# A nanobody against a RanBP2-type domain-containing protein from Ferrimonas

Target sequence: MDSYVELYRAANMIEAHAVKGYLEQHGILVRVLGEALGGAAGELPVESQEVRLLVERRHQSEALTLLQRYQQELAPWQCAACGEQNDGHFEVCWRCGAEPEA

Starting nanobody, numbered sequentially along the chain: EVQLVESGGGLVQPGRSLTLSCAASGFTVIYNIMGWYRQAPGKQRELVAAIADDSTYYADSVKGRFTISRDNAKNSIYLQMNSLRPEDTALYYCARFYLTDSFRMTIVWGQGTQVTVSS

Here is the predicted structure of the unmutated complex.
């Protein structure tokens, strides 16, 4: 009943914590597994070190509903200014703030 | 209205310390990734430090010298900068990463506070 179930797999810690913050603002506790020691490095996550977001089973349906449109597939992109990989949901590069190419 | 107001910048000698502050309004810092970016003249803006939940990030160039912290009661974040060097000279921006109601992740910037490290 109070067991944690996997809700979502984020591409990196920045995405993971953005989604976690959104859900927790709505009263759903989220646990993040796969977090890199010392926070996000500046290097590309070449093996897509998937970061797992877990919620209590009793909150799974509500959490999925809140994330319904977030899970829309958007192409990832590489920042032309600094080379960082960004999930498709990022409007700007998380590392340097540059906008994606048109 | 979301606002980020930085303060604490100034002119200091190499080896000295400064503490930057960022007061946030219009949202709560606890549910957001907050960070400090800096931009030196003619250079690309770069993430210096970030804090989310229990996790912190530091750029290699500042590790061991800079510390980011968060005060949830004051809805503020701080950057303690020790052992400052001339290459730390930059405009420092407080920043918020968040997921909008349109389900896009974006960054909101403050106006910036100038830090100048010079003999």

All structures here are computed, so every effect on binding is a prediction rather than a measurement.

## The CDR loops and the target's helical face

Q: Binder D53 touches target H17 and forms a salt bridge with K20, while binder F103 rests on target Y22, R69 and Y70. Does D53W/F103W improve predicted binding?

A: No, it is about the same, and the starting design remains the current lead. The pose shifts, with W103 keeping the same neighbors and W53 only grazing its own. The salt bridge appears dispensable here.

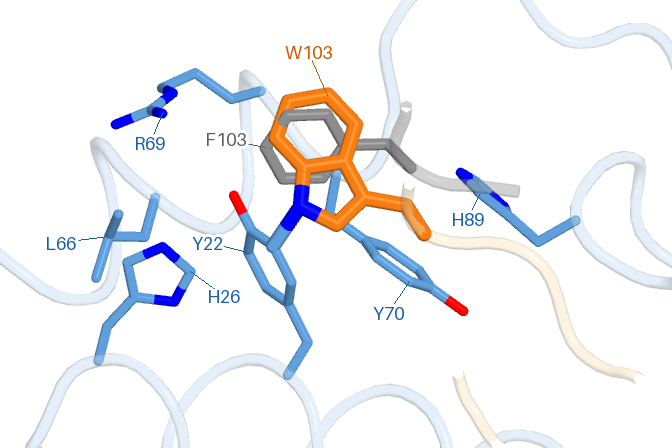
F103W near target Y22, R69 and Y70, with the old side chain gray, the new one orange and target residues blue. Each close-up shows one of several predicted models, with close polar atoms joined by dashes; the text follows the consensus of the predictions, so the two can differ.

Q: Binder S55 hydrogen-bonds to target E35, and binder F97 lies against target I14 and W94. Does S55D/F97L raise, lower or preserve binding?

A: It raises predicted binding and becomes the current lead. D55 hydrogen-bonds to target H17, while L97 only brushes target I14 and W94. The new bond may outweigh the lost packing, though either change could be responsible.

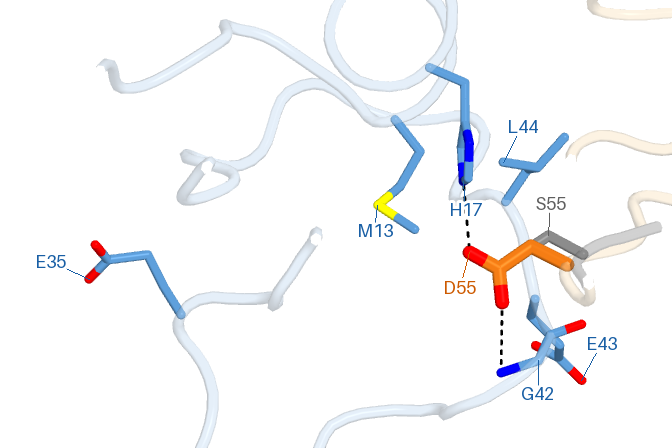
S55D with target M13, H17 and E35.

Q: Binder Y31 touches target E24 and Q25, binder Y57 hydrogen-bonds to target R95, and binder A50 and T56 have no stable contacts. Would Y31K/A50F/T56L/Y57L be an upgrade?

A: No, the prediction is more of a wash. F50 reaches target M13, I14 and H17, and L57 meets target I14, but K31 and L56 stay unengaged. Gains and losses may cancel.

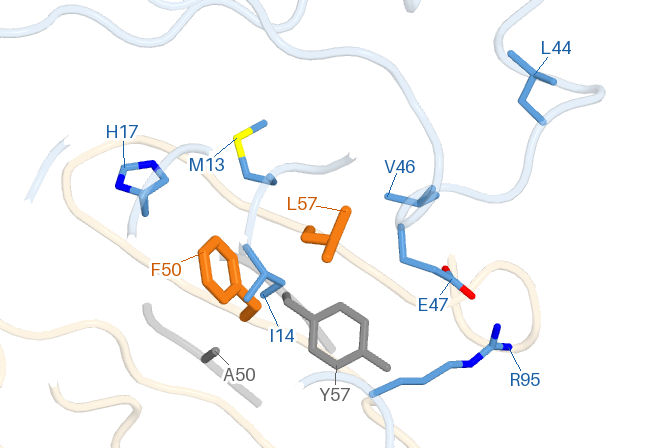
Y57L and A50F with target M13, I14, H17 and R95.

Q: Binder L97 grazes target I14 and W94, and binder I107 sits on target V92. Which binds more tightly, L97M/I107A or the current lead?

A: The current lead is predicted to. M97 finds no lasting partner and A107 hardly reaches target V92, suggesting a cost from thinner hydrophobic packing.

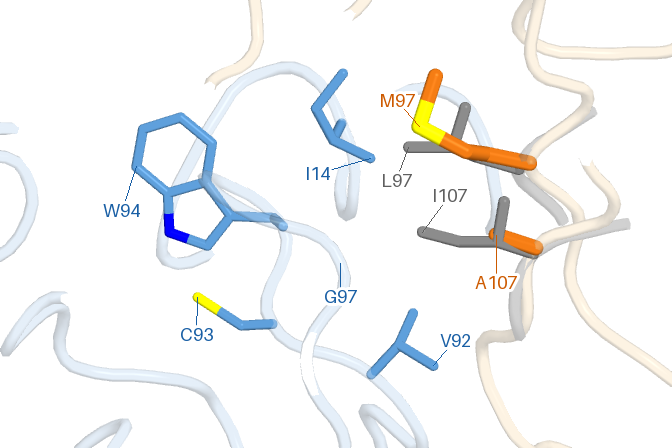
I107A and L97M with target I14, V92 and W94.

Q: Binder Y31 touches target E24 and Q25, and binder D55 bonds to target H17. In CDR3, L99 contacts target A18, V19, Y22 and Y70, and F103 contacts target Y22, R69 and Y70. Is binding preserved with Y31T/D55L/L99F/F103M?

A: Preserved and improved, as modelled, making this the current lead. In a shifted pose, T31 is free and L55 nestles against target M13, L33 and V51. F99 meets target A18, G21, Y22 and H89, with a backbone hydrogen bond to Q25, while M103 touches target Y22 and Q25. Added nonpolar packing plausibly helps, but no single change can take the credit.

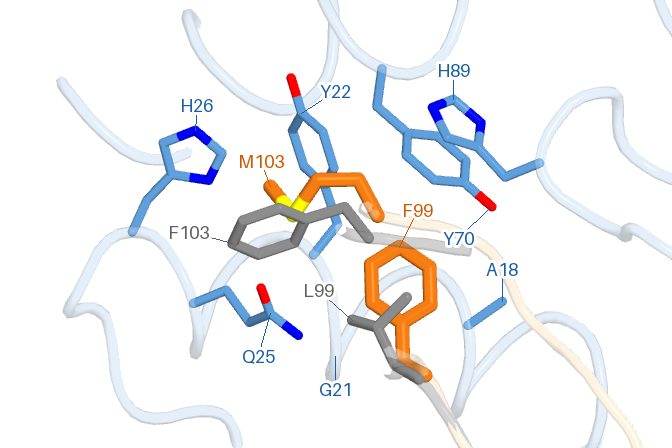
L99F and F103M near target A18, Y22 and Q25, with the old binder laid onto the new pose.

## Around target H89 and E91, and the nearby helix

Q: Binder A52 touches target H17. Binder M105 lies on target A18 and F90 and pairs its backbone with target H89 and E91. Does the nanobody bind better with A52M/M105D?

A: No, it is predicted to bind far worse. M52 still touches target H17, but the pose shifts and D105 loses both packing and backbone bonds. A carboxylate is probably ill suited to this nonpolar site beside the target's acidic E91.

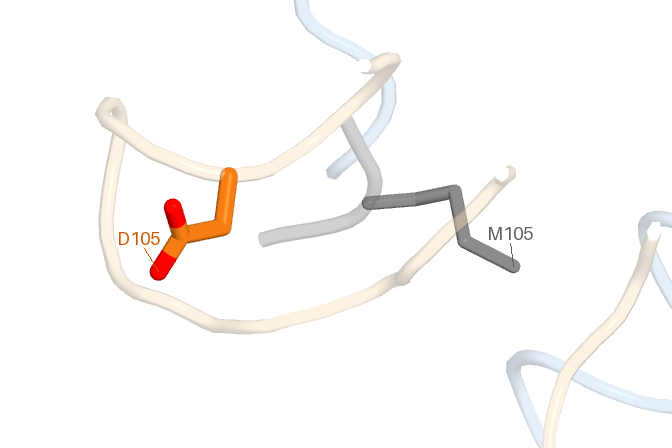
M105D, with the old binder laid onto the new pose and no target residue close enough to draw.

Q: Binder D101 skims target Q25, and binder R104 lies along target L74, H89 and E91. Does D101W/R104N raise, lower or preserve binding?

A: It lowers predicted binding. W101 makes no stable contact, and N104 retains only target E91. Asparagine may be too short to cover the surface arginine spans.

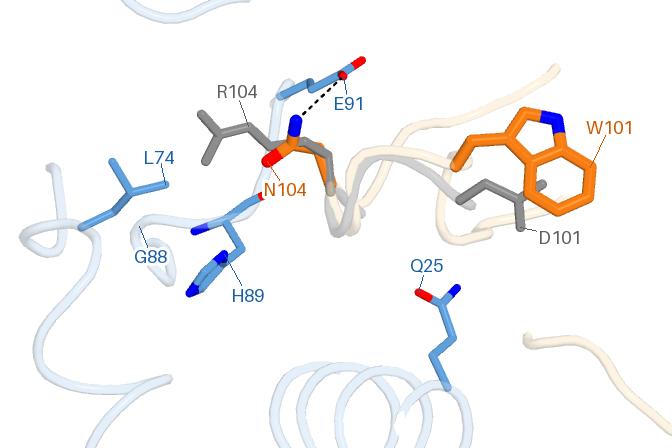
R104N and D101W with target Q25, L74, H89 and E91.

Q: Binder L55 contacts target M13, L33 and V51, and binder R104 contacts target L74, H89 and E91. Would swapping in L55Q/R104Y be an upgrade?

A: No, computed binding hardly moves. Y104 keeps arginine's partners. Q55 touches target M13, H17 and V32 and hydrogen-bonds to the target backbone at V32 and G34, perhaps compensating for leucine's packing.

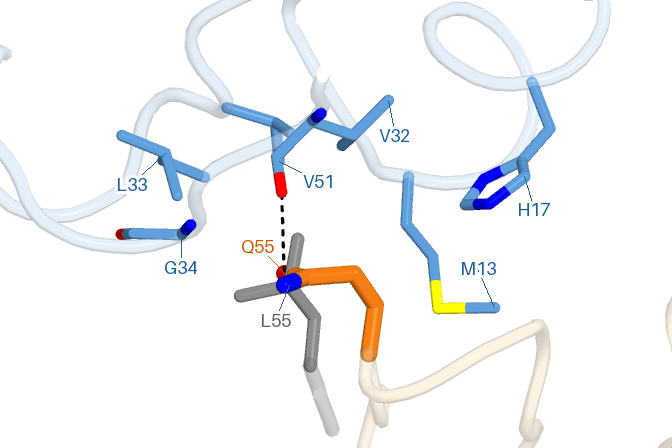
L55Q with target M13, H17, V32 and G34.

Q: Binder T100 has a backbone hydrogen bond with target Q25, and binder M103 touches target Y22 and Q25. Which binds more tightly, T100D/M103Y or the current lead?

A: Neither; the predictions look equivalent. Y103 adds contact with target G21 and a hydrogen bond to target Q25, while D100 disengages, possibly offsetting the gain.

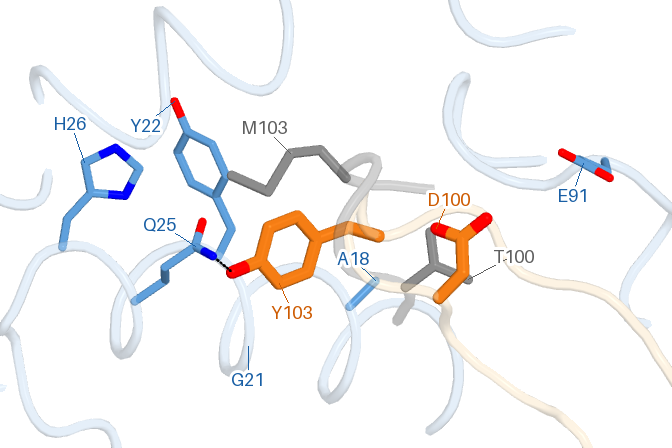
M103Y and T100D with target G21, Y22 and Q25.

Q: Binder M103 touches target Y22 and Q25, and binder T106 hydrogen-bonds to target E91. Is binding preserved with M103Y/T106K?

A: It is predicted to improve, and this candidate becomes the current lead. Y103 hydrogen-bonds to the target backbone at A18 and Y22 and also contacts target G21, Q25, Y70 and H89. K106 forms a salt bridge with target E91. The ring is more fully seated than in the previous candidate, and both this and the charge pairing may contribute.

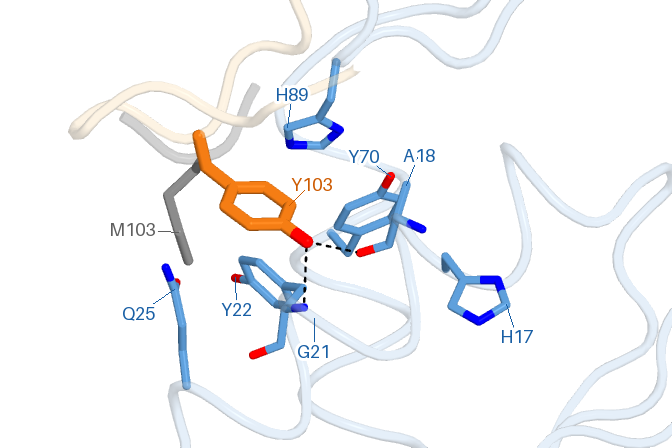
M103Y with target A18, Y22, Y70 and H89.

## The surfaces flanking target I14 and H17

Q: Binder I33 rests on target I14 and H17, while binder R104 touches target L74 and now forms a salt bridge with E91. Does I33V/R104Y give better binding?

A: No, predicted binding is worse. V33 loses target I14, and Y104 touches target L74, H89 and E91 without the salt bridge. R104Y was tolerated in an earlier pairing, so the cost may lie with the smaller valine or with this lead's charge pair.

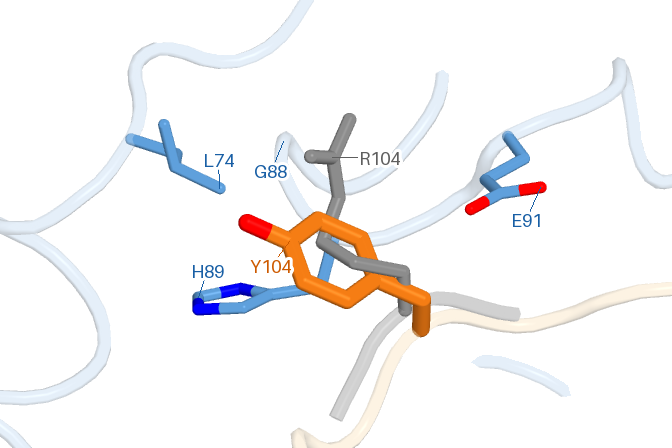
R104Y with target L74, H89 and E91.

Q: Binder I33 and L97 touch target I14, and I33 also meets target H17. Binder D53 bonds to target H17 and K20, and binder Y57 covers target M13, Q49 and W94. Does I33V/D53E/Y57G/L97V raise, lower or preserve binding?

A: It lowers modelled binding. V33 keeps only target H17, E53 only the bridge to target K20, and V97 still meets target I14. G57 merely skims target M13, L44 and V46. Losing the tyrosine ring is one plausible cause among several.

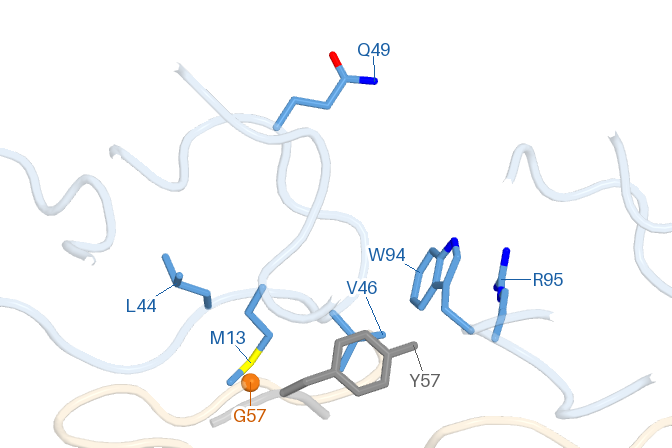
Y57G with target M13, Q49 and W94.

## The target's M13 patch and the CDR3 contacts

Q: Binder L55 fits against target M13, V32 and V51, and binder R104 engages target L74 and E91. Would L55V/R104N be an upgrade?

A: No, a large predicted downgrade. V55 reaches only target M13, and N104 gives up target L74 and trades the salt bridge for a hydrogen bond. Both side chains seem too short.

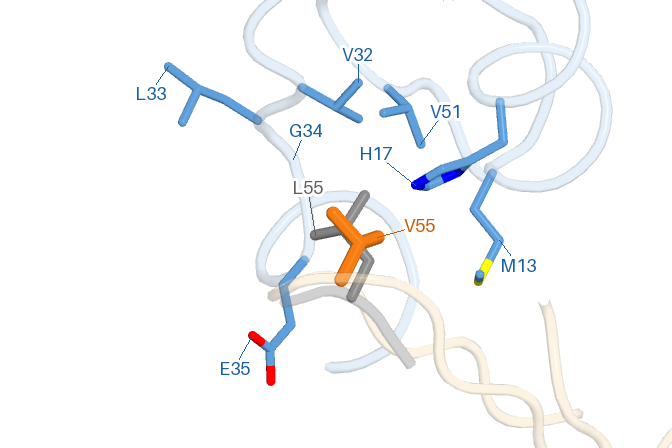
L55V with target M13, V32 and V51.

Q: Binder A50 touches target M13, as does L55, which also reaches target V32 and V51. Binder F99 sits on target A18, and R104 engages target L74 and E91. Which binds more tightly, A50T/L55Y/F99E/R104F or the current lead?

A: The current lead, by a wide predicted margin. T50 grazes target M13, which is also Y55's only partner. E99 bonds to the backbone of target A18, and F104 lies on target L74, H89 and E91. Lost CDR2 packing and the missing salt bridge may both matter.

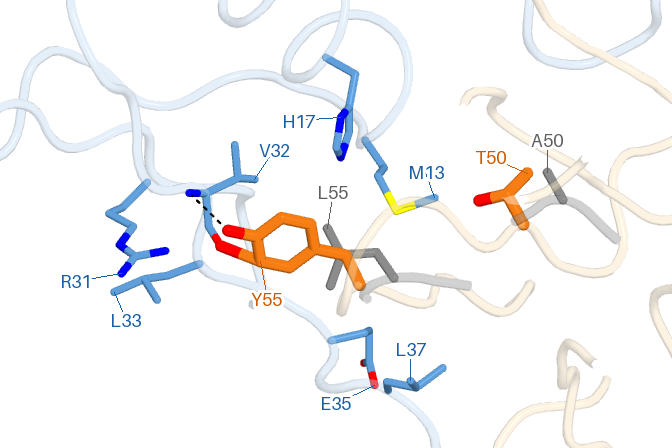
L55Y and A50T with target M13, H17 and V32.

Q: Binder L55 contacts target M13, V32 and V51, and binder K106 pairs with target E91. Is binding preserved with L55N/K106T?

A: Yes, it is essentially preserved in the prediction, and the current lead stays. N55 touches target M13 and V32 and hydrogen-bonds to target H17 and the V32 backbone. T106 only brushes target E91 and V92. Either the new bonds compensate, or lysine's salt bridge adds little.

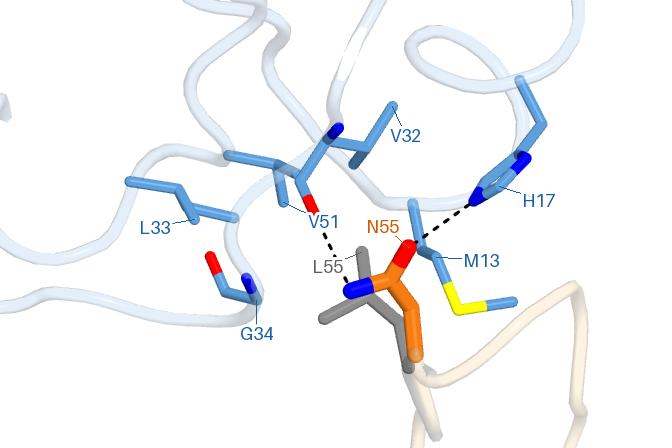
L55N with target M13, H17 and V32.

Q: Binder L55 contacts target M13, V32 and V51. Binder M105 sits among target I14, F90 and W94, with backbone bonds to H89 and E91. Does L55F/M105Y bind better?

A: No, it is predicted to be far worse. F55 adds target L33 and G34. Y105 keeps the backbone bonds and target F90 but exchanges target I14 and W94 for A18. These contacts do not readily explain so large a drop, though the rings may be too bulky.

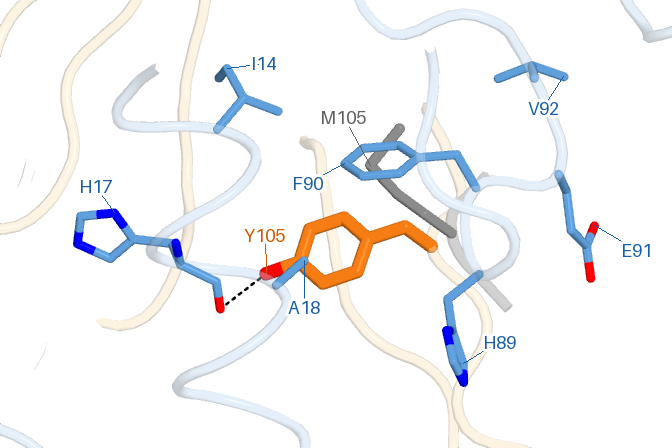
M105Y with target I14, A18, H89, F90 and E91.

## The whole interface

The best design carries Y31T/S55L/F97L/L99F/F103Y/T106K. Its interface is confidently modelled, and it is predicted to bind far better than the start.

Final sequence: EVQLVESGGGLVQPGRSLTLSCAASGFTVITNIMGWYRQAPGKQRELVAAIADDLTYYADSVKGRFTISRDNAKNSIYLQMNSLRPEDTALYYCARLYFTDSYRMKIVWGQGTQVTVSS

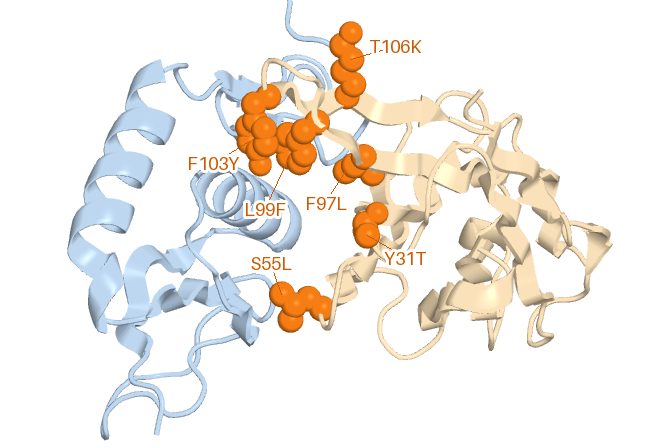
The final complex, with the target pale blue, the binder pale orange and side chains that differ from the start as orange spheres.

Because changes always come in groups, preferences at single positions are inferences. In CDR3, the predictions favor a flexible, nonpolar M105 whose backbone pairs with target H89 and E91, and a tyrosine at 103 that packs and hydrogen-bonds along the target helix. They also favor a long, positive R104 near target E91, while K106 looks more replaceable. Binder I33, Y57 and I107 supply packing, and framework Y37 and L47 hold the target backbone at W94 and R95.

Binder position 55 suits leucine, or an amide that bonds to the backbone of target V32. The predictions argue against valine or aromatic rings there, aspartate or tyrosine at 105, asparagine at 104, and trimming the side chains that cover target I14, V92 and W94 without a compensating contact.